# A helical minibinder at the surface of RsmD

## The starting design

The starting design is a 63-residue minibinder with three helices, set against the 16S rRNA (guanine(966)-N(2))-methyltransferase RsmD from Bacteroidota. All structures and shifts in binding described here are computed from predicted interfaces, and none is measured.

Target sequence: MRIISGSLKGKRITAPSNLPVRPTTDFAKEALFNIINNQWYFDEIVVLDLFSGIGSISLEFASRGAKKVTSVDNYFGCVKFLEETSKKLELDNIINTQKNDAIKYVSKKAVKGYDIVFADPPYDLAEEDYKKLLDGVLENGWLEEEGNFILEHPDSIKFEDHPRFVQHKKYGNVHFSFFE

Starting binder sequence: SARDLTDEELSRLFFRYVDENPNAMAEFERFRDANGGSPDSDHEYDLMLEFRRQVAIREEARR

Predicted structure:
């Protein structure tokens, strides 16, 4: 994966080939962060990255100067990789990794809200589990008052009828739906 | 001038173009395919960087 902008712009990060990850395309990642950059100052935001994988999104937020990033993934190999990579890149003061099931994590009441919650669940996630994820993030205090939940999903599922839906963006086969 | 834009300025202008033009993604995909790219490759991203500069120059000339 490639870090697109910020203090680590142009840095390439190679994960072990045995990790079961689907990276968001560099195109879609640049598109997403362009939208975020138009709405927020990175150094003022606190981020929750659910299903963080090898940390492509978490590292991009940190490189662009996010105040804090909490990265949640259930797969130990991914959590370990991101933790070690963060230390190597001197981003461990920004990125905090947690091994947990993301849906279970947000099913509990939040201690505090986040300015941005991002989730990139596996594309084979059941529609019922998308609902649990949305309910957890939106109803359990995980968003700050003006925060956004950003969900990456395939073409096969749509959220435009959700009462908290704000907008949808499509970049190739990658979809982002925004909630507030 | 479009040839003097930073990477950040090019990115902003390009994604505005994509948002305003429903065929922009298909146009890029044709450019990528014509230049030996493939989806989700490092070569695709490098082609996107070239394409966005071409779009910026073209859009400047249309103003």
């Amino acid at each position: 994966m490639r870090i697109i902008s910020g203090s680590l712009k142009g840095k390439r990060i190679t994960a072990p080939s045995n990790l079961p990850v689907r990276p968001t395309t560099d195109f879609a990642k640049e598109a997403l962060f362009n939208i975020i950059n138009n709405q927020w100052y990175f150094d003022e935001i606190v981020v929750l990255d659910l299903f963080s994988g090898i940390g492509s999104i978490s590292l991009e937020f940190a490189s662009r100067g996010a105040k804090k990033v909490t990265s949640v993934d259930n797969y130990f190999g991914c959590v370990k990789f991101l933790e070690e990579t963060s230390k190597k890149l001197e981003l461990d003061n920004i990125i905090n990794t947690q091994k947990n099931d993301a849906i279970k994590y947000v099913s509990k009441k939040a201690v505090k809200g986040y300015d941005i919650v991002f989730a990139d669940p596996p594309y084979d996630l059941a529609e019922e589990d998308y609902k649990k994820l949305l309910d957890g993030v939106l109803e359990n205090g995980w968003l700050e008052e003006e925060g956004n939940f950003i969900l990456e999903h395939p073409d096969s599922i749509k959220f435009e009828d959700h009462p908290r839906f704000v907008q949808h963006k499509k970049y190739g086969n990658v979809h982002f739906s925004f909630f507030e | 001038s479009a040839r003097d834009l930073t990477d950040e300025e090019l990115s902003r202008l390009f994604f505005r173009y994509v948002d305003e033009n429903p065929n922009a993604m298909a146009e890029f995909e044709r450019f990528r395919d014509a230049n030996g790219g493939s989806p989700d490759s490092d070569h695709e991203y490098d082609l996107m960087l070239e394409f966005r500069r071409q779009v910026a120059i073209r859009e400047e000339a249309r103003r």

The binder lies across a helical stretch of the target that carries D26, F27, E30, A31 and N34. Target F27 is surrounded by side chains from all three binder helices: F14, F15, M25, F28 and M48. Binder F15 and V18 also rest against target Y171, on a neighbouring strand, while binder S11, Y45 and R52 make polar contacts with target E30. Around the rim, binder D7, D19, D42 and D46 form salt bridges with target K9, K169, R12 and R2, respectively.

Each variant is compared with the reference, meaning the best design so far, which at first is the starting design.

## The aromatic patch and its rim

E8D probably makes no difference to predicted binding. Binder E8, in helix 1, has no lasting contact with the target, and the shorter aspartate only grazes target S5. The change keeps the negative charge and has little to disturb. It is not carried forward.

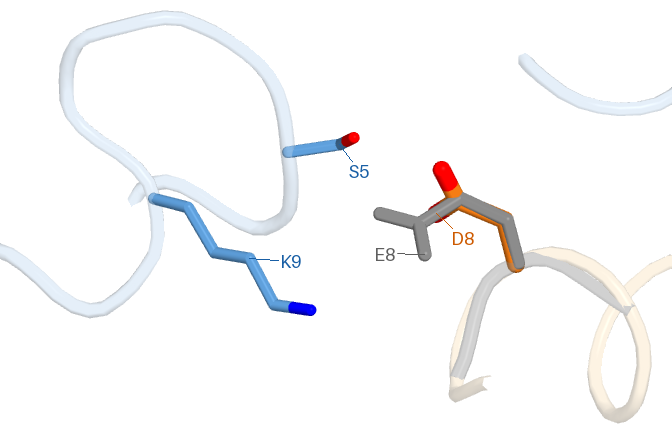
E8D near target S5 and K9, with the old side chain in gray, the new one in orange and target residues in blue. Only one of the repeated predictions is pictured each time, with dashes for its possible hydrogen bonds; the text follows the consensus of the predictions, so the two can differ.

M25F/Y45R seems to diminish modelled affinity. In the reference, binder M25 in helix 2 leans on target F27, while Y45 in helix 3 lies against target R2 and D26 and hydrogen-bonds to E30. The variant cannot be placed reliably on the target. A rigid ring may fit poorly where methionine could bend, and an arginine at 45 could be repelled by target R2, but the two effects cannot be separated.

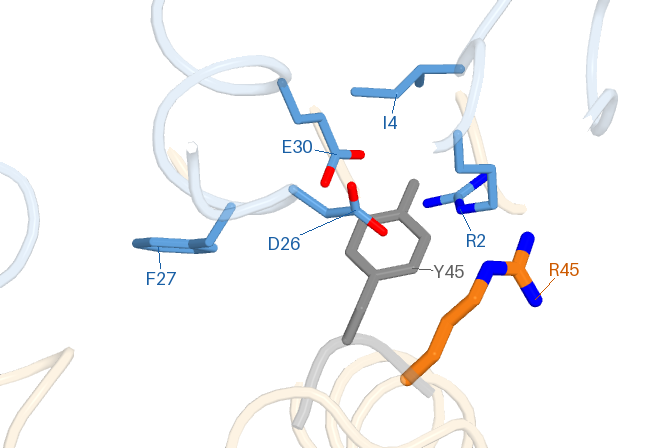
Y45R with target R2, I4, D26, F27 and E30.

F15Q is a probable wash in the prediction. Binder F15, in helix 1, spans target F27, E30, A31, N34 and Y171, whereas glutamine keeps only N34, to which it hydrogen-bonds. The binder shifts, so that its S11 backbone also bonds to N34, its F14 meets target E30 and its V18 meets target F27. The salt bridge from binder D19 to K169 and the hydrogen bond from binder Y45 to E30 are lost, as is an unfavourable approach of binder D42 to target D26. These gains and losses appear to cancel, and the reference keeps F15.

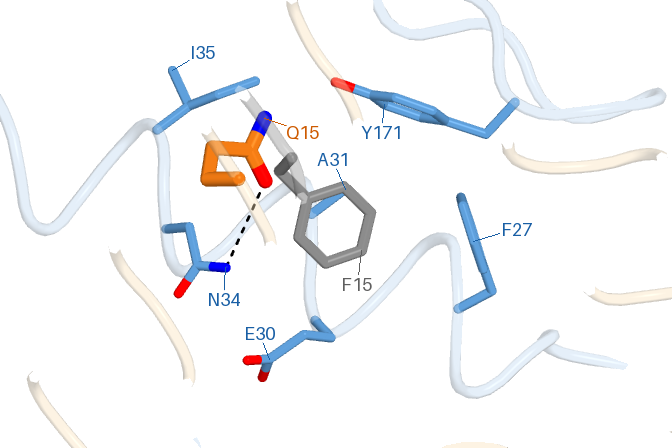
F15Q among target F27, E30, A31, N34 and Y171.

Predicted binding after E29K is, tentatively, reduced. Binder E29, in helix 2, only brushes target G172, yet with lysine the model finds no dependable arrangement of the complex. So faint a contact does not explain the result, although reversing a charge may be unwelcome at a site bordered by basic residues.

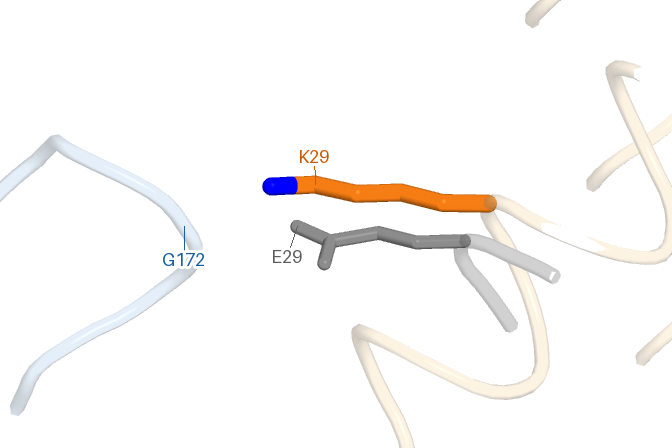
E29K beside target G172.

D7N probably impairs binding in the model. Binder D7, near the start of helix 1, forms a salt bridge with target K9, and with asparagine the binder's position becomes uncertain. The two side chains are almost the same size and shape, which suggests that the charge is what counts here.

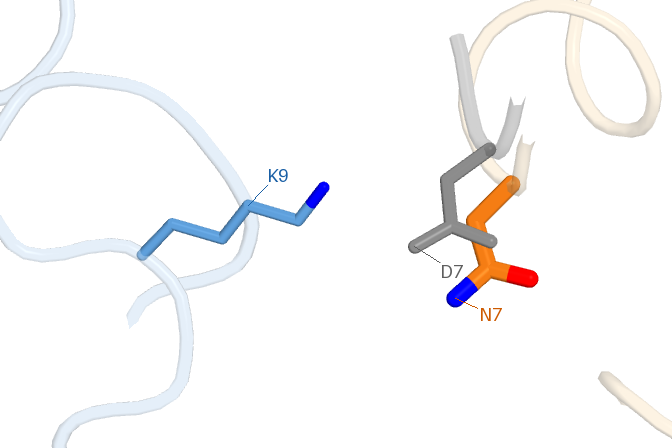
D7N beside target K9.

## Helix 1 and its neighbours

F15V seems to lower computed affinity. The broad contact of binder F15, running from target F27 to Y171, gives way to a poorly defined complex. Valine is hydrophobic but short, and it plausibly can neither cover this surface as the ring does nor hydrogen-bond to target N34 as glutamine does. Its branching also suits a helix less well.

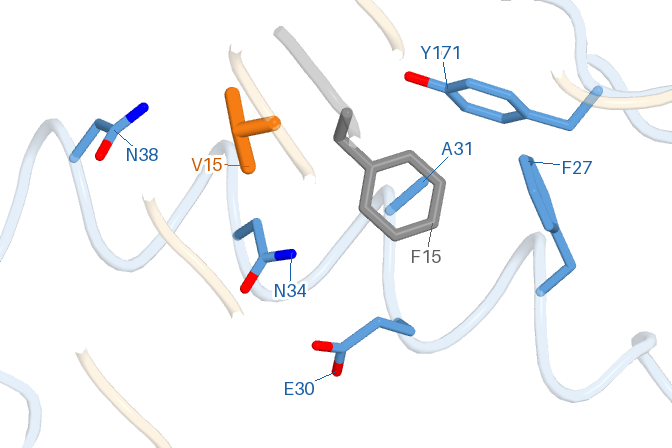
F15V with target F27, E30, A31, N34 and Y171.

V18P brings a probable large impairment in predicted binding. Binder V18 rests against target Y171, and no convincing binding mode emerges with proline. Proline lacks the backbone NH needed for helical hydrogen bonding, so it may distort helix 1 between F15 and D19 and displace those residues too.

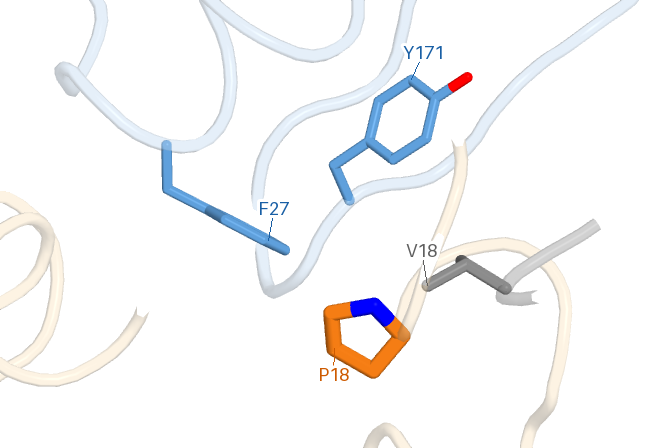
V18P near target F27 and Y171.

Modelled binding after E8K/D19E is, tentatively, much reduced. In the reference, binder E8 has no persistent partner and D19 pairs with target K169; the variant has no settled position. Lysine at 8 puts a positive charge near target K9, while glutamate at 19 keeps its charge but may be too long for the existing salt bridge. Either change could be responsible.

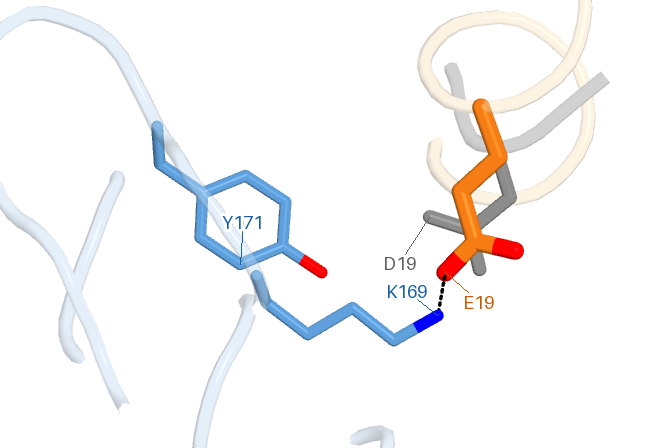
D19E with target K169 and Y171.

E8D/F14Y probably weakens predicted binding. Binder F14 normally sits against target F27, and the variant leaves the docking unresolved. Because E8D alone is neutral, suspicion falls on F14Y, whose added hydroxyl may be hard to accommodate in this hydrophobic cluster.

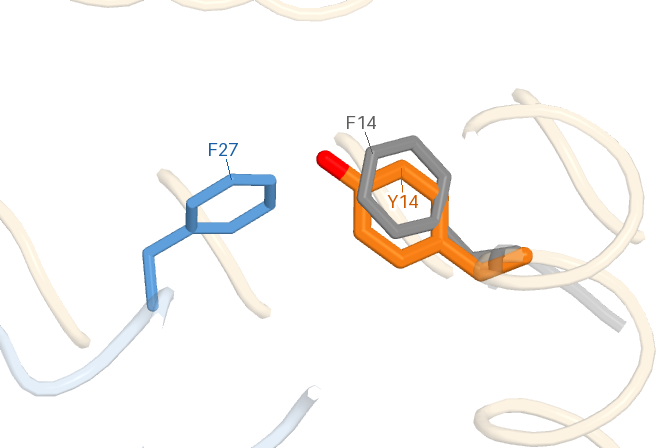
F14Y beside target F27.

M25L seems to leave modelled affinity intact. Leucine maintains the contact that binder M25 makes with target F27, although binder V18 loses touch with target Y171. An aliphatic side chain of similar size appears sufficient at this helix 2 position. With no advantage, the change is not kept.

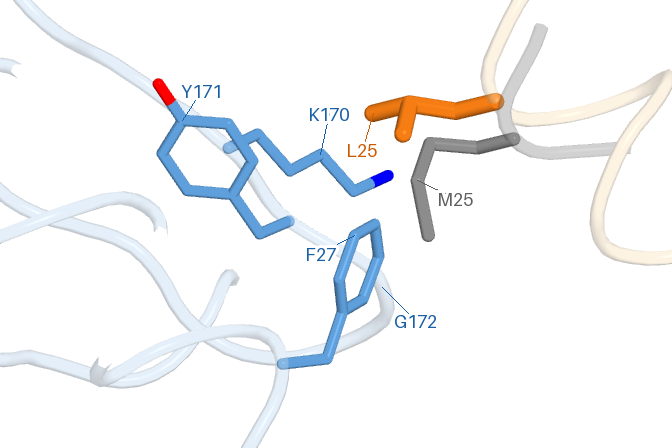
M25L with target F27, K170, Y171 and G172.

R12Q/F14V is a probable impairment in the prediction. Binder R12 only skims target N34, whereas F14 belongs to the cluster around target F27, and the variant cannot be docked with any certainty. Valine would cover less of the target's ring, which is a plausible cause, but R12Q is not tested alone and may contribute.

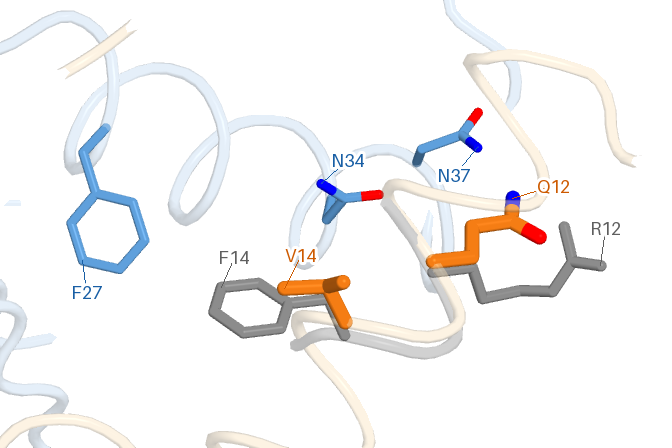
R12Q/F14V with target F27, N34 and N37.

## Helix 3 and both sides of the interface

Predicted binding after A61R is, tentatively, improved. Position 61 lies near the end of binder helix 3, and neither alanine nor arginine makes a steady contact with the target. Elsewhere, binder Y45 gains a packing contact with target E30. The effect is presumably indirect, and the contacts do not reveal how it arises. A61R is carried forward, and this variant becomes the reference.

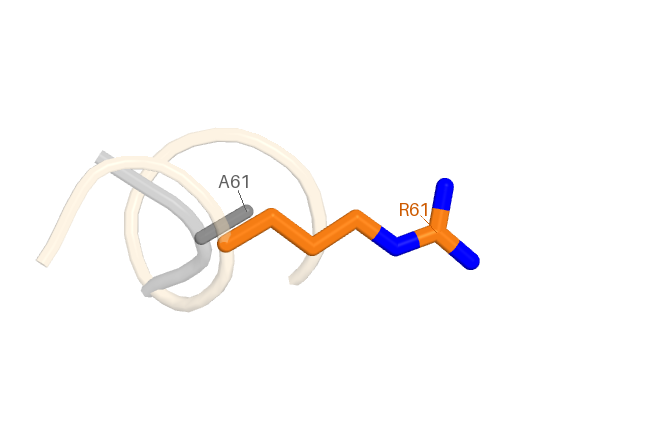
A61R, with no target residue close enough to be drawn.

E8D/A24G probably has no effect on computed binding. In the new reference, binder E8 lightly touches target S5 and K9, and aspartate makes a hydrogen bond to S5. Position 24, in binder helix 2, stays clear of the target as either alanine or glycine. The hydrogen bond yields no evident net gain, and this variant is set aside.

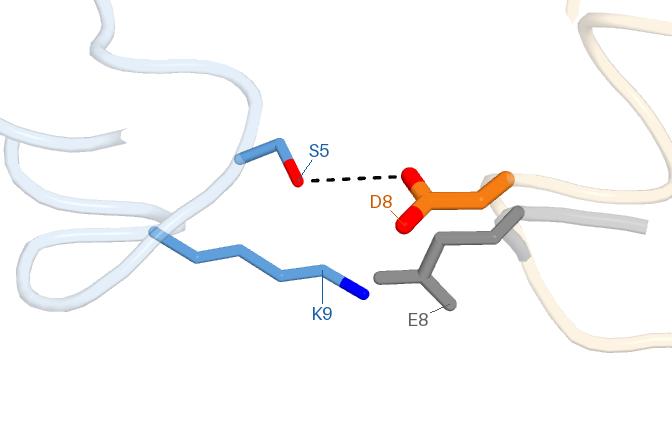
E8D with target S5 and K9.

E8K/D46S seems to diminish predicted affinity sharply. The reference has binder E8 beside target S5 and K9, and binder D46, in helix 3, paired with target R2. The variant has no trustworthy placement. Each change removes an acid from the neighbourhood of a basic target residue, and lysine may add repulsion. Both variants containing E8K fare much worse, but each carries a second change, so its share remains uncertain.

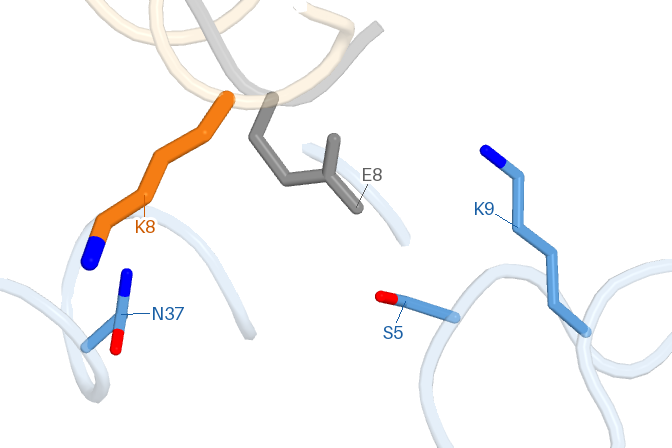
E8K with target S5, K9 and N37.

D46T amounts to a probable impairment of modelled binding. The salt bridge from binder D46 to target R2 disappears, and threonine finds no stable partner in its place. This single change suggests that a small polar group cannot stand in for the carboxylate, a reading consistent with the variant containing D46S.

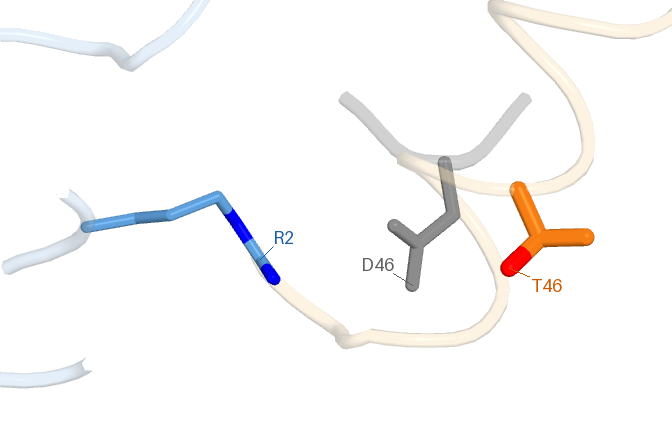
D46T beside target R2.

Computed binding after D19W/M48F is, tentatively, far weaker. In the reference, binder D19 pairs with target K169 and binder M48, in helix 3, lies against target F27; the variant's orientation is indeterminate. Tryptophan cannot form the salt bridge, and phenylalanine may crowd the space around F27. Their separate costs are unknown.

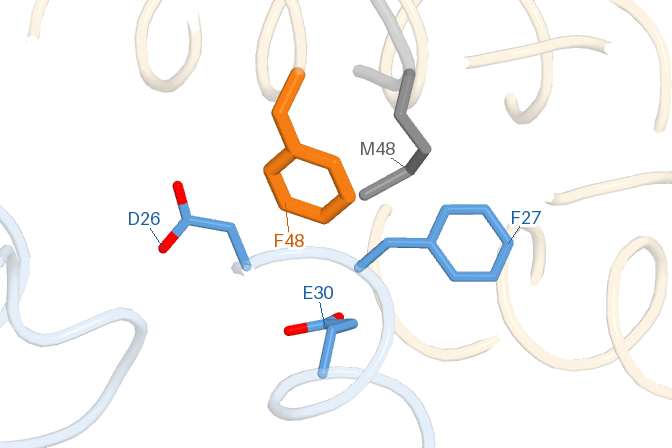
M48F with target D26, F27 and E30.

A24G/H43N probably improves predicted binding by a large margin. Neither binder position, 24 in helix 2 or 43 in helix 3, has a sustained target contact before or after. Nearby, however, binder E44 comes to rest against target F27. Binder D42 gives up salt bridges with target R2 and R12, but also escapes the like charge of target D26. A local rearrangement at the start of helix 3 may therefore underlie the gain. A24G is neutral alongside E8D, which hints at H43N, though that change is never isolated. Both are carried forward into the new reference.

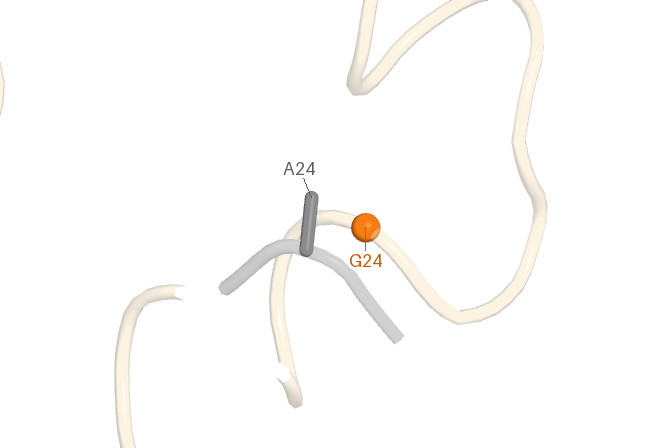
A24G, with no target residue close enough to be drawn.

F15D seems to reduce modelled affinity severely. The contacts of binder F15 with target F27, E30, A31, N34 and Y171 are replaced by no credible binding mode. Aspartate is short, like valine, and would also put a negative charge beside target E30 on a partly hydrophobic surface. The longer, uncharged glutamine avoids both problems, which may explain why it is tolerated.

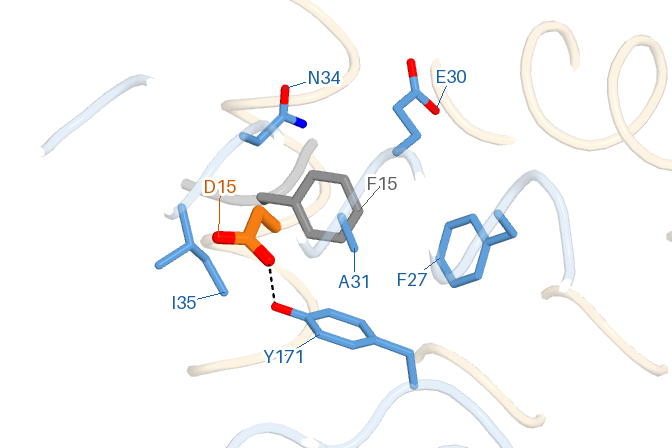
F15D among target F27, E30, A31, N34 and Y171.

## The resulting complex

The best design overall is the starting design with A24G/H43N/A61R.

Final binder sequence: SARDLTDEELSRLFFRYVDENPNGMAEFERFRDANGGSPDSDNEYDLMLEFRRQVAIREERRR

It is predicted to bind far better than the start, and its interface is modelled with confidence, although none of the changed residues touches the target steadily. Binder F14, F15, M25, E44, Y45 and M48 now surround target F27, and binder F15, V18, D19 and M25 meet target Y171. Binder E8 hydrogen-bonds to target S5 and joins D7 in pairing with target K9.

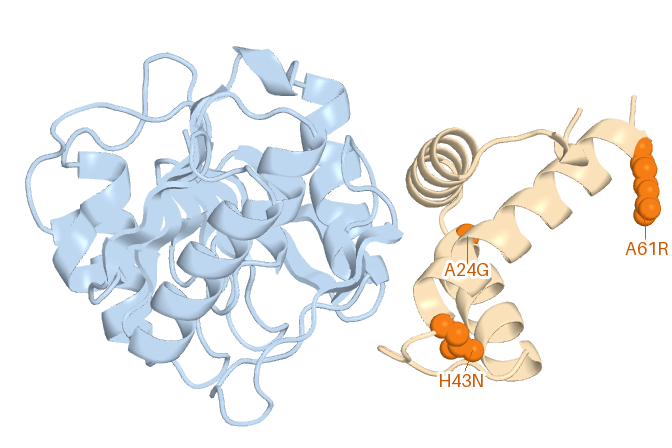
The whole final complex, with the target in pale blue, the binder in pale orange and the side chains that differ from the start as orange spheres.

## What the target wants from a binder

The predictions favor a hydrophobic cluster around target F27 and Y171, presented on an unbroken helix 1. On the binder, this means phenylalanine at 14, valine at 18 and methionine or leucine at 25. Position 15 is served by phenylalanine, or by glutamine in a shifted arrangement. Y45 and M48 are best retained, although the evidence for both comes only from paired changes.

At the rim, the predictions favor binder acids facing the target's basic residues: D7 for K9, D46 for R2 and, less certainly, D19 for K169. Either acid serves at binder position 8, and glutamate is preferred to lysine at 29. The changes to avoid are neutralising or reversing these charges, placing a short side chain at 15 or proline at 18, and probably adding bulk around target F27. With those contacts preserved, the computed gains come from positions outside the direct interface, through R61 and the combination of G24 and N43.